Minibinder design against lipid A 3-O-deacylase (PagL) from Rhodobacterales

Target sequence: MKKLRTLFALFSLATVSATAGVADPDRAWISLGSAHISDKDFEQINPGLFLTWEGEHLGYTVGAFRNSYGGFSTAATVGAPLIYKDDFELSLFTGLATYPGYADRFRFSQGDIVAIAGASLRYKNVFTQLFPGNGNSVKLTASFGVTFDLGESPKH

Starting binder, 93 residues: DEFEELKKFIEENFKERLKNAKSEEEKELLKEAYEKLKDFAEKAEKFDDDDKGNAFFVLFQYTKILPSQIEKGNREFLDAVFSYLEIVEKAKN

The two are predicted to dock like this:
Amino acid sequence: MKKLRTLFALFSLATVSATAGVADPDRAWISLGSAHISDKDFEQINPGLFLTWEGEHLGYTVGAFRNSYGGFSTAATVGAPLIYKDDFELSLFTGLATYPGYADRFRFSQGDIVAIAGASLRYKNVFTQLFPGNGNSVKLTASFGVTFDLGESPKH
Amino acid sequence: DEFEELKKFIEENFKERLKNAKSEEEKELLKEAYEKLKDFAEKAEKFDDDDKGNAFFVLFQYTKILPSQIEKGNREFLDAVFSYLEIVEKAKN
Repeated sequence: MKKLRTLFALFSLATVSATAGVADPDRAWISLGSAHISDKDFEQINPGLFLTWEGEHLGYTVGAFRNSYGGFSTAATVGAPLIYKDDFELSLFTGLATYPGYADRFRFSQGDIVAIAGASLRYKNVFTQLFPGNGNSVKLTASFGVTFDLGESPKH
Repeated sequence: DEFEELKKFIEENFKERLKNAKSEEEKELLKEAYEKLKDFAEKAEKFDDDDKGNAFFVLFQYTKILPSQIEKGNREFLDAVFSYLEIVEKAKN
């Protein structure tokens, strides 16, 4: 119960922060799985939902997902596109994620919070995200899924 | 408690949007989305704490988003949402 209330409190805070704005999100990302360059085994089925509000120069993303340890995580990031051409987008992002019970596995962490950064590659409705290692057991994580424009005339 | 409030939110939100549906196709999709979200919420209430938290976030956000996306004709997103729910259910079995 204590762990569940903590998770709901963190989840509720992220949800309230994301939905407290009056604007609808501009893009949804549905994460499905991941691959890890590591000597250890990790959970590779990682269903998650992320929502992005795009400003003029930056995008703000919040989400929740099943993490690589099989637990519940939330994340909030800010990202910036580096390349946007045709249906292709390359972005860099940085932010914070929660890893309750697992955050001490990461180099850049405090309490249940982990600092994250990476690159996002999107082509039409498919994406991958690349995370550099943030601890001794993982050199690189690649996550992947599908993504959708939620705007007035959704295309990709 | 939290899931009971969530189920109520799902029902109220879709009931409101169904009143304003513009076509029979939109009505059908709204009914399908409602039933799938409701059924998933009932299953997710029984998940362990970690998966229950993820499911709560997902259900809350899909409830807010799906009616407008159905209205906009974003069928690919709707299909992906339904597939997502199915994948999560399979992963729990």

The site is a largely hydrophobic face of the target's strands, including I30, L49, L51, F65, F72 and F148, with neighboring loops. Binder helices 3 and 4 lie against it, and the binder makes hydrogen bonds to the backbone of target P47, D149 and L150. All structures and binding outcomes here come from computation, not measurement.

Each mutant is made from the incumbent, the best design so far, and compared with it. Residues are the binder's unless assigned to the target.

1. E2D with F56H is predicted to bind much more weakly than the starting design. Neither position, in helix 1 and helix 3 respectively, touches the target consistently before or after. N54 gains contact with target A64, which does not explain the loss.

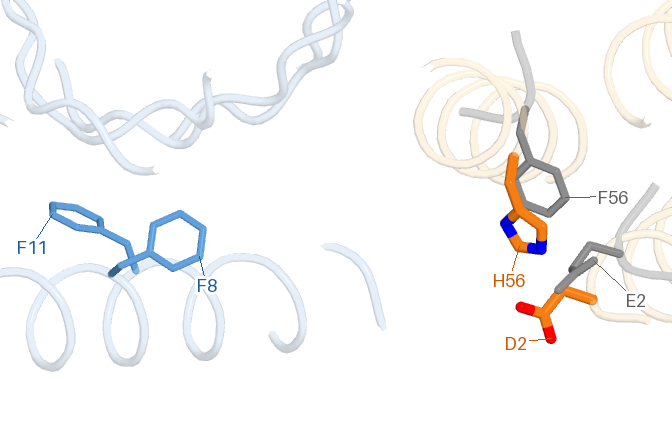
F56H and E2D with target F8 and F11, showing old side chains in gray, new ones in orange and target residues in blue. Throughout, dashed lines are the polar contacts of just the one model drawn; the discussion ignores those that don't recur across predictions.

2. D50V with E76K is computed to be favorable and becomes the incumbent. Position 50 in helix 3 still lies against target G71 and F72, and position 76 in helix 4 against target F148. V58 gains target L49, while Y84 loses target G48 and V88 loses target P47. Valine plausibly suits an aromatic neighbor better than a carboxylate does, and lysine offers a longer aliphatic stem than glutamate, but their contributions cannot be separated.

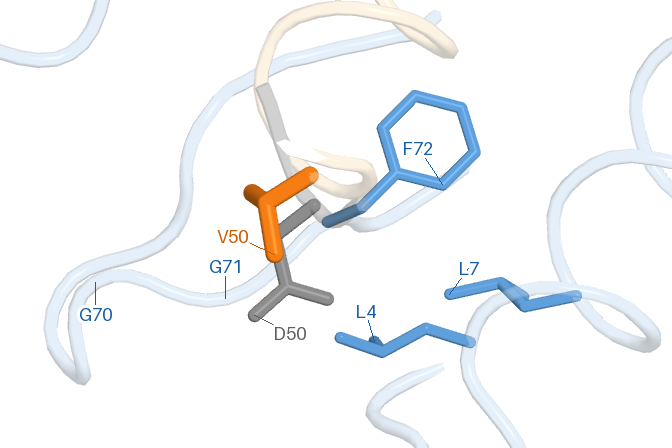
D50V with target L4, L7, G70, G71 and F72.

3. E2D with D51E is predicted to bind much more weakly. Position 2 remains without a stable contact. In helix 3, D51 only grazes target R66, whereas E51 rests on target F72 in a shifted pose. New contacts form with target G48, V62 and P100, but V50 loses target G71, F57 loses target L49, and N54 loses its hydrogen bond to target P47. The shift may cost more than it returns.

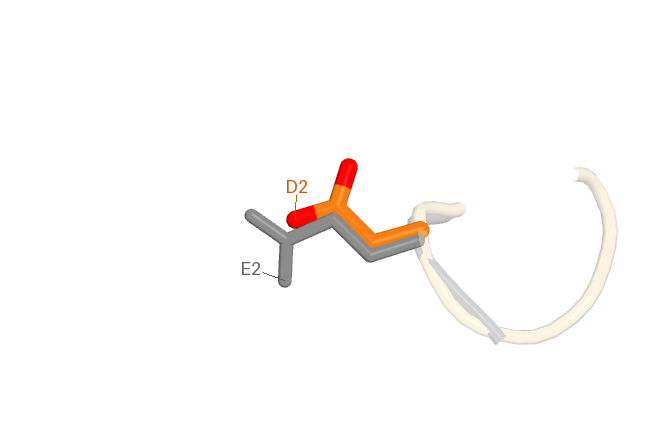
E2D, with the old binder laid onto the new pose and no target residue near enough to draw.

4. E2R with Q69Y is computed to be strongly unfavorable, and the mutant cannot be placed reliably on the target. E2 has no regular partner in the incumbent, but Q69 in helix 3 touches target L150 and hydrogen-bonds to its backbone. A rigid tyrosine ring may be unable to reproduce that geometry.

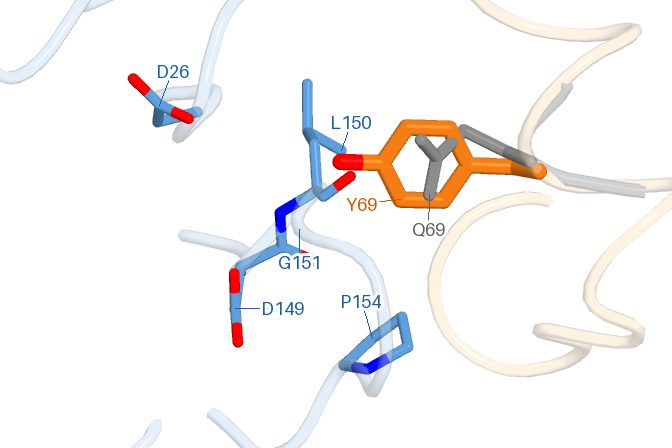
Q69Y overlaid on the incumbent's pose, with target D149, L150, G151 and P154.

5. I65F with Q69K is predicted to bind far more weakly, with no dependable pose. The incumbent's I65, in helix 3, sits against target P25, where a ring may be too bulky. Lysine can donate hydrogen bonds, but its charge and longer reach may fit poorly at target L150.

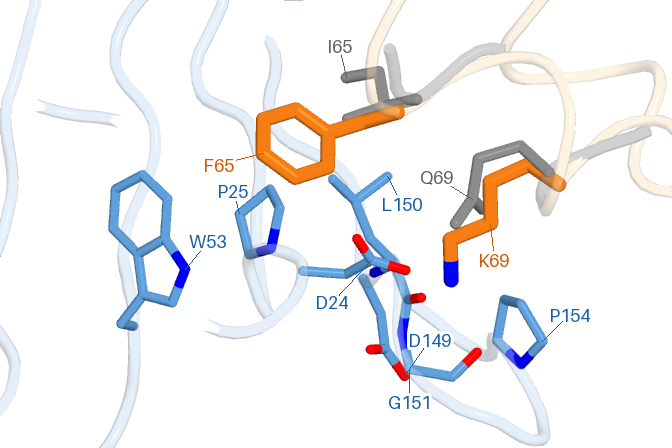
I65F and Q69K overlaid on the incumbent's pose, with target P25, W53, D149 and L150.

6. V50F with K64Y is computed to be very unfavorable. F50 touches the same target G71 and F72 as valine. Further along helix 3, Y64 settles against target T19, which lysine only brushes, while F57 loses target L49. The added bulk may disturb how the helix sits, though the contacts hardly account for so large a drop.

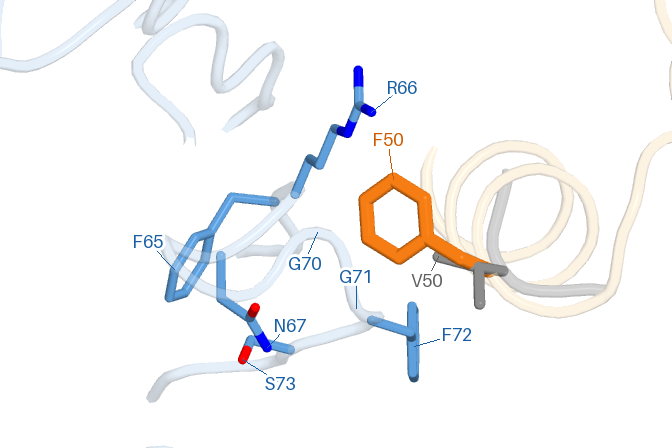
V50F with target F65, R66, G71 and F72.

7. F3R with F56H is predicted to bind more weakly. Position 3 in helix 1 has no lasting target contact either way. In this incumbent F56 lies against F8 and F11 of the target's N-terminal helix, while H56 retains only a faint touch on target F11. N54 gains target F65, but the smaller, more polar histidine probably gives up useful aromatic packing.

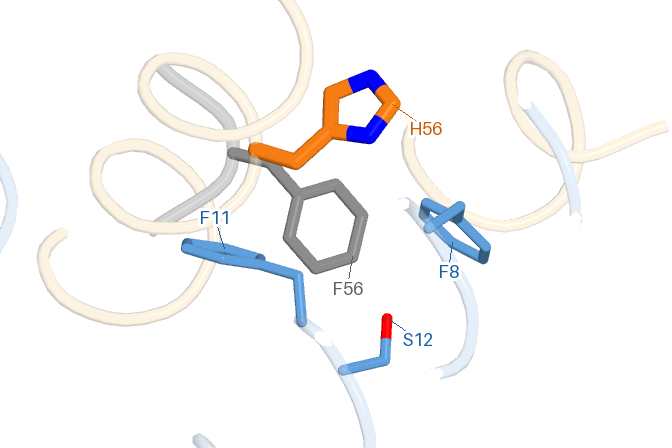
F56H with target F8, F11 and S12.

8. Q69M with K76M is computed to be strongly unfavorable and leaves the pose uncertain. Methionine could in principle pack against target L150 and F148, as Q69 and K76 do. It lacks a side-chain hydrogen-bond donor, however, so it may be a poor substitute beside the backbone of target L150.

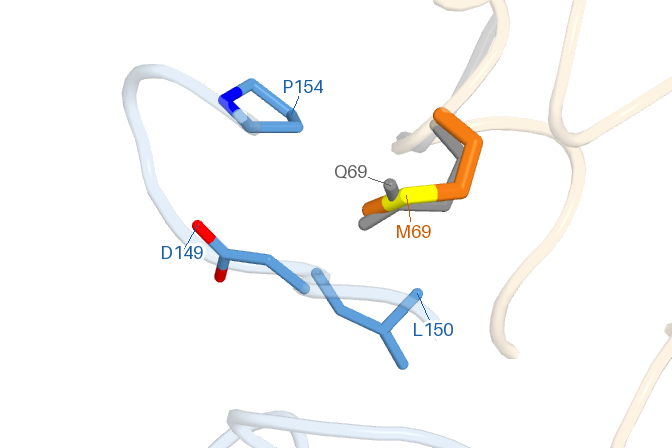
Q69M overlaid on the incumbent's pose, with target D149, L150 and P154.

9. For E2S with K64F, binding is predicted to be much weaker, and no reliable complex emerges. E2 has no consistent contact and K64 only skims target T19, so lost contacts explain little. Both aromatic replacements at 64 accompany large losses, suggesting a preference for a flexible, polar side chain, though neither is tested alone.

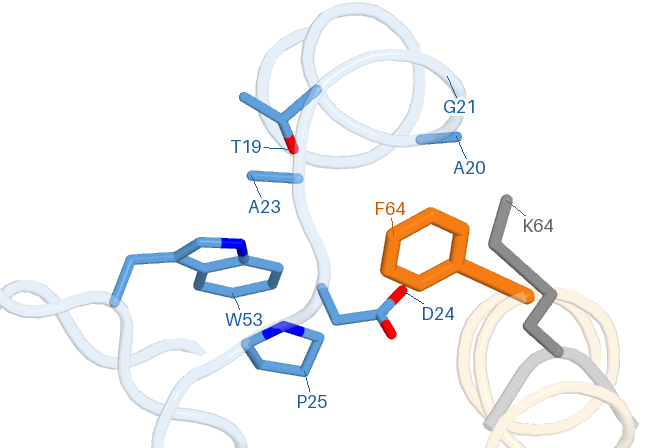
K64F with target T19, A20, P25 and W53.

10. Q61D with K72Q is predicted to bind far more weakly, without a well-defined pose. In helix 3, Q61 rests on target L49 and L51, an unpromising place for a short, charged aspartate. K72 hydrogen-bonds to the backbone of target L150 and touches target G151 and E152. Glutamine may lack the reach and positive charge that suit this loop.

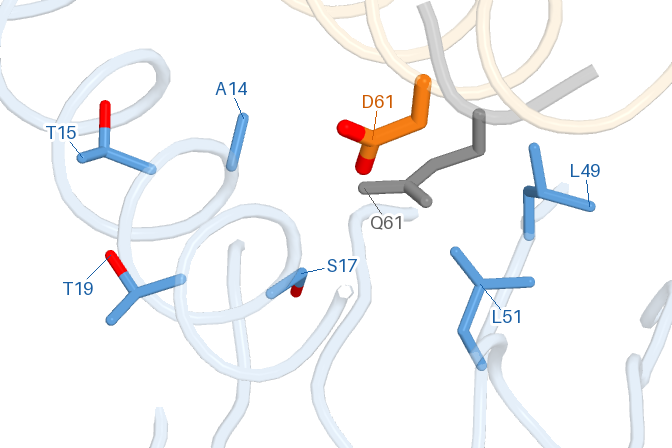
Q61D with target T15, T19, L49 and L51.

11. Y62E with Y84V is computed to be highly unfavorable, and its placement is unresolved. In the incumbent, Y62 in helix 3 covers target L49, and Y84 in helix 4 covers target I30 and P47. Glutamate would bring charge to a leucine, and valine may be too short to replace a ring.

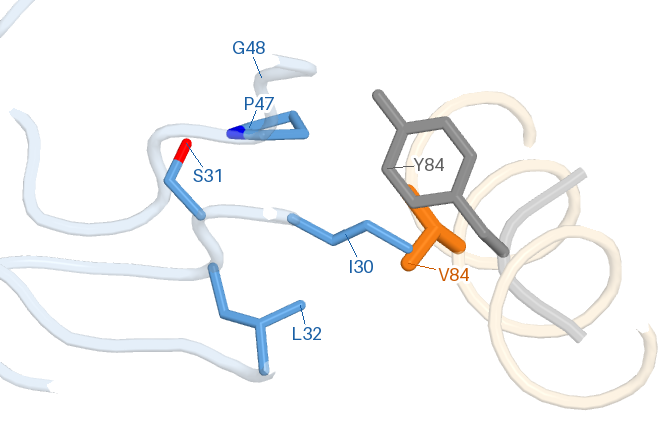
Y84V with target I30, L32, P47 and G48.

12. K76M with Y84W is predicted to bind much more weakly and yields no trustworthy pose. K76 loses the charged tip on the side chain that lies against target F148, and the ring meeting target I30 and P47 grows larger. With both smaller and larger replacements faring poorly, position 84 may need a close fit, although the accompanying mutations could be responsible.

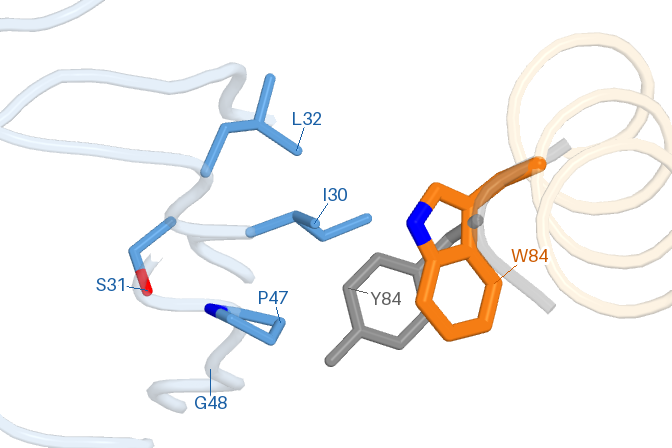
Y84W overlaid on the incumbent's pose, with target I30, L32, P47 and G48.

13. Q69P with K72L is computed to be strongly unfavorable, with the pose again in doubt. Both original residues hydrogen-bond to the backbone of target L150, and neither new side chain can. Proline may also distort helix 3. Every mutant that replaces Q69 loses a reliable pose, consistent with a need for glutamine's size and hydrogen bonding.

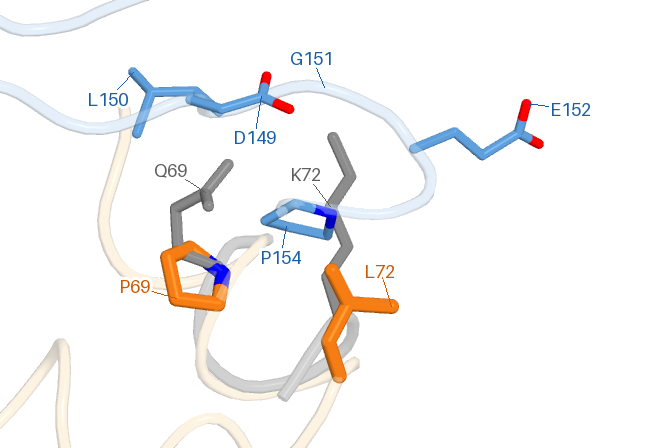
K72L and Q69P overlaid on the incumbent's pose, with target D149, L150, G151 and E152.

14. F60W with F77L is predicted to bind far more weakly. In helix 3, W60 loses phenylalanine's contact with target T15. In helix 4, F77 spans target A28, F148 and L150, whereas leucine keeps only the last. The pose shifts: V50 leaves target G71 and F72, D51 meets target F72, and N54 moves its hydrogen bond from target P47 to target T74. The original rings probably help seat both helices.

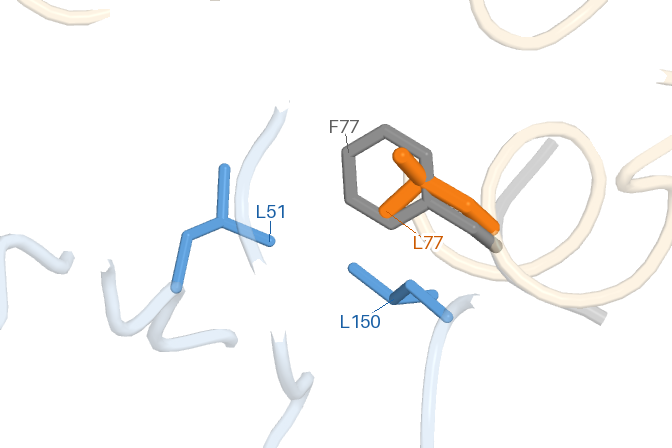
F77L, with the old binder laid onto the new pose, beside target L51 and L150.

15. F57L with N74D is computed to be very unfavorable, and no convincing pose is found. F57 in helix 3 bridges target F11 on the helix and target L49, G63 and A64 on the strands, a span leucine may not fill. N74, in a binder loop, touches target P154 and hydrogen-bonds to the backbone of target D149. Aspartate would remove a donor and add negative charge near an acidic residue.

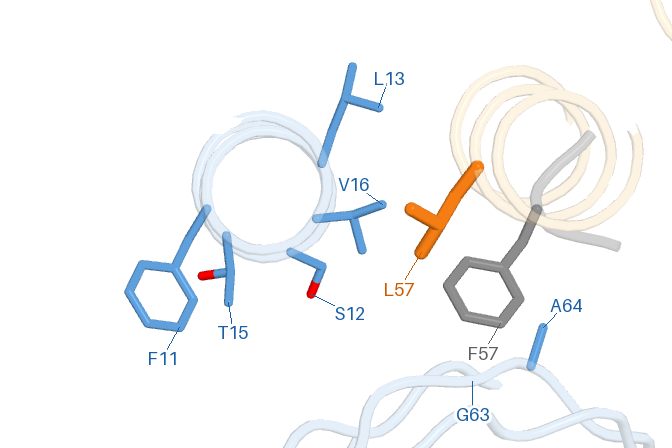
F57L with target F11, T15, G63 and A64.

16. G53M with N54I is predicted to bind more tightly and becomes the incumbent. In helix 3, glycine only grazes target F8, F11 and F72, while methionine packs against these and target L7. I54 gives up the hydrogen bond to target P47 but adds target F65 and R66 to its contact with target F72. E2 gains target S12, F60 gains target V16, and K64 hydrogen-bonds to the backbone of target T19. Together the mutations appear to fill hydrophobic space between the target's helix and strands.

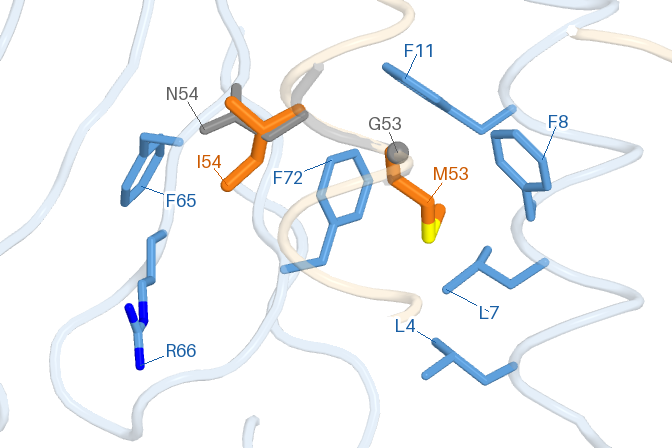
G53M and N54I with target L7, F8, F11, F65, R66 and F72.

The best design carries D50V, G53M, N54I and E76K. It has a confidently modelled interface and is predicted to bind much more tightly than the starting design.

Final sequence: DEFEELKKFIEENFKERLKNAKSEEEKELLKEAYEKLKDFAEKAEKFDDVDKMIAFFVLFQYTKILPSQIEKGNRKFLDAVFSYLEIVEKAKN

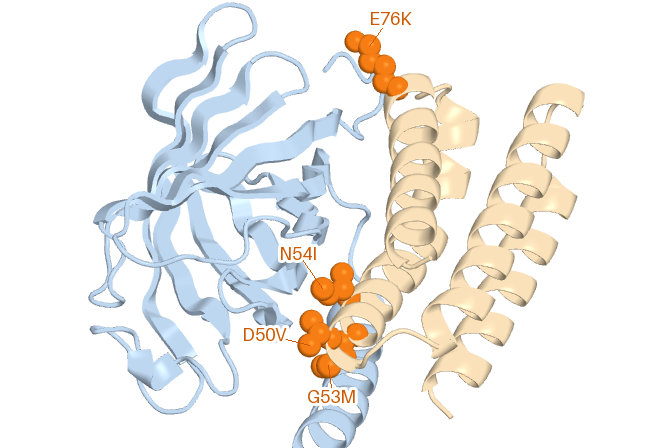
The final complex, with the target pale blue, the binder pale orange and side chains that differ from the start as orange spheres.

The predictions favor a hydrophobic helix 3 that engages both the target's N-terminal helix and its strands. V50, M53 and I54 supply aliphatic side chains around target F72, while F56, F57 and F60 lay rings along the target helix. Q61 and Y62 cover target L49, and I65 meets target P25 and L51. In helix 4, the favored residues are F77 against target A28, F148 and L150, and Y84 against target I30 and P47.

At the edges, the predictions favor polar side chains that can donate hydrogen bonds: K64 at target T19, Q69 and K72 at target L150, and N74 at target D149. In the final model K72 also forms a salt bridge with target E152, and K76 hydrogen-bonds to target N125.

They argue against replacing those donors, shrinking or enlarging the interface rings, adding aromatic bulk at 50, 64 or 65, and putting acids against target L49. Every mutant changes two positions, so each single-residue preference remains an inference.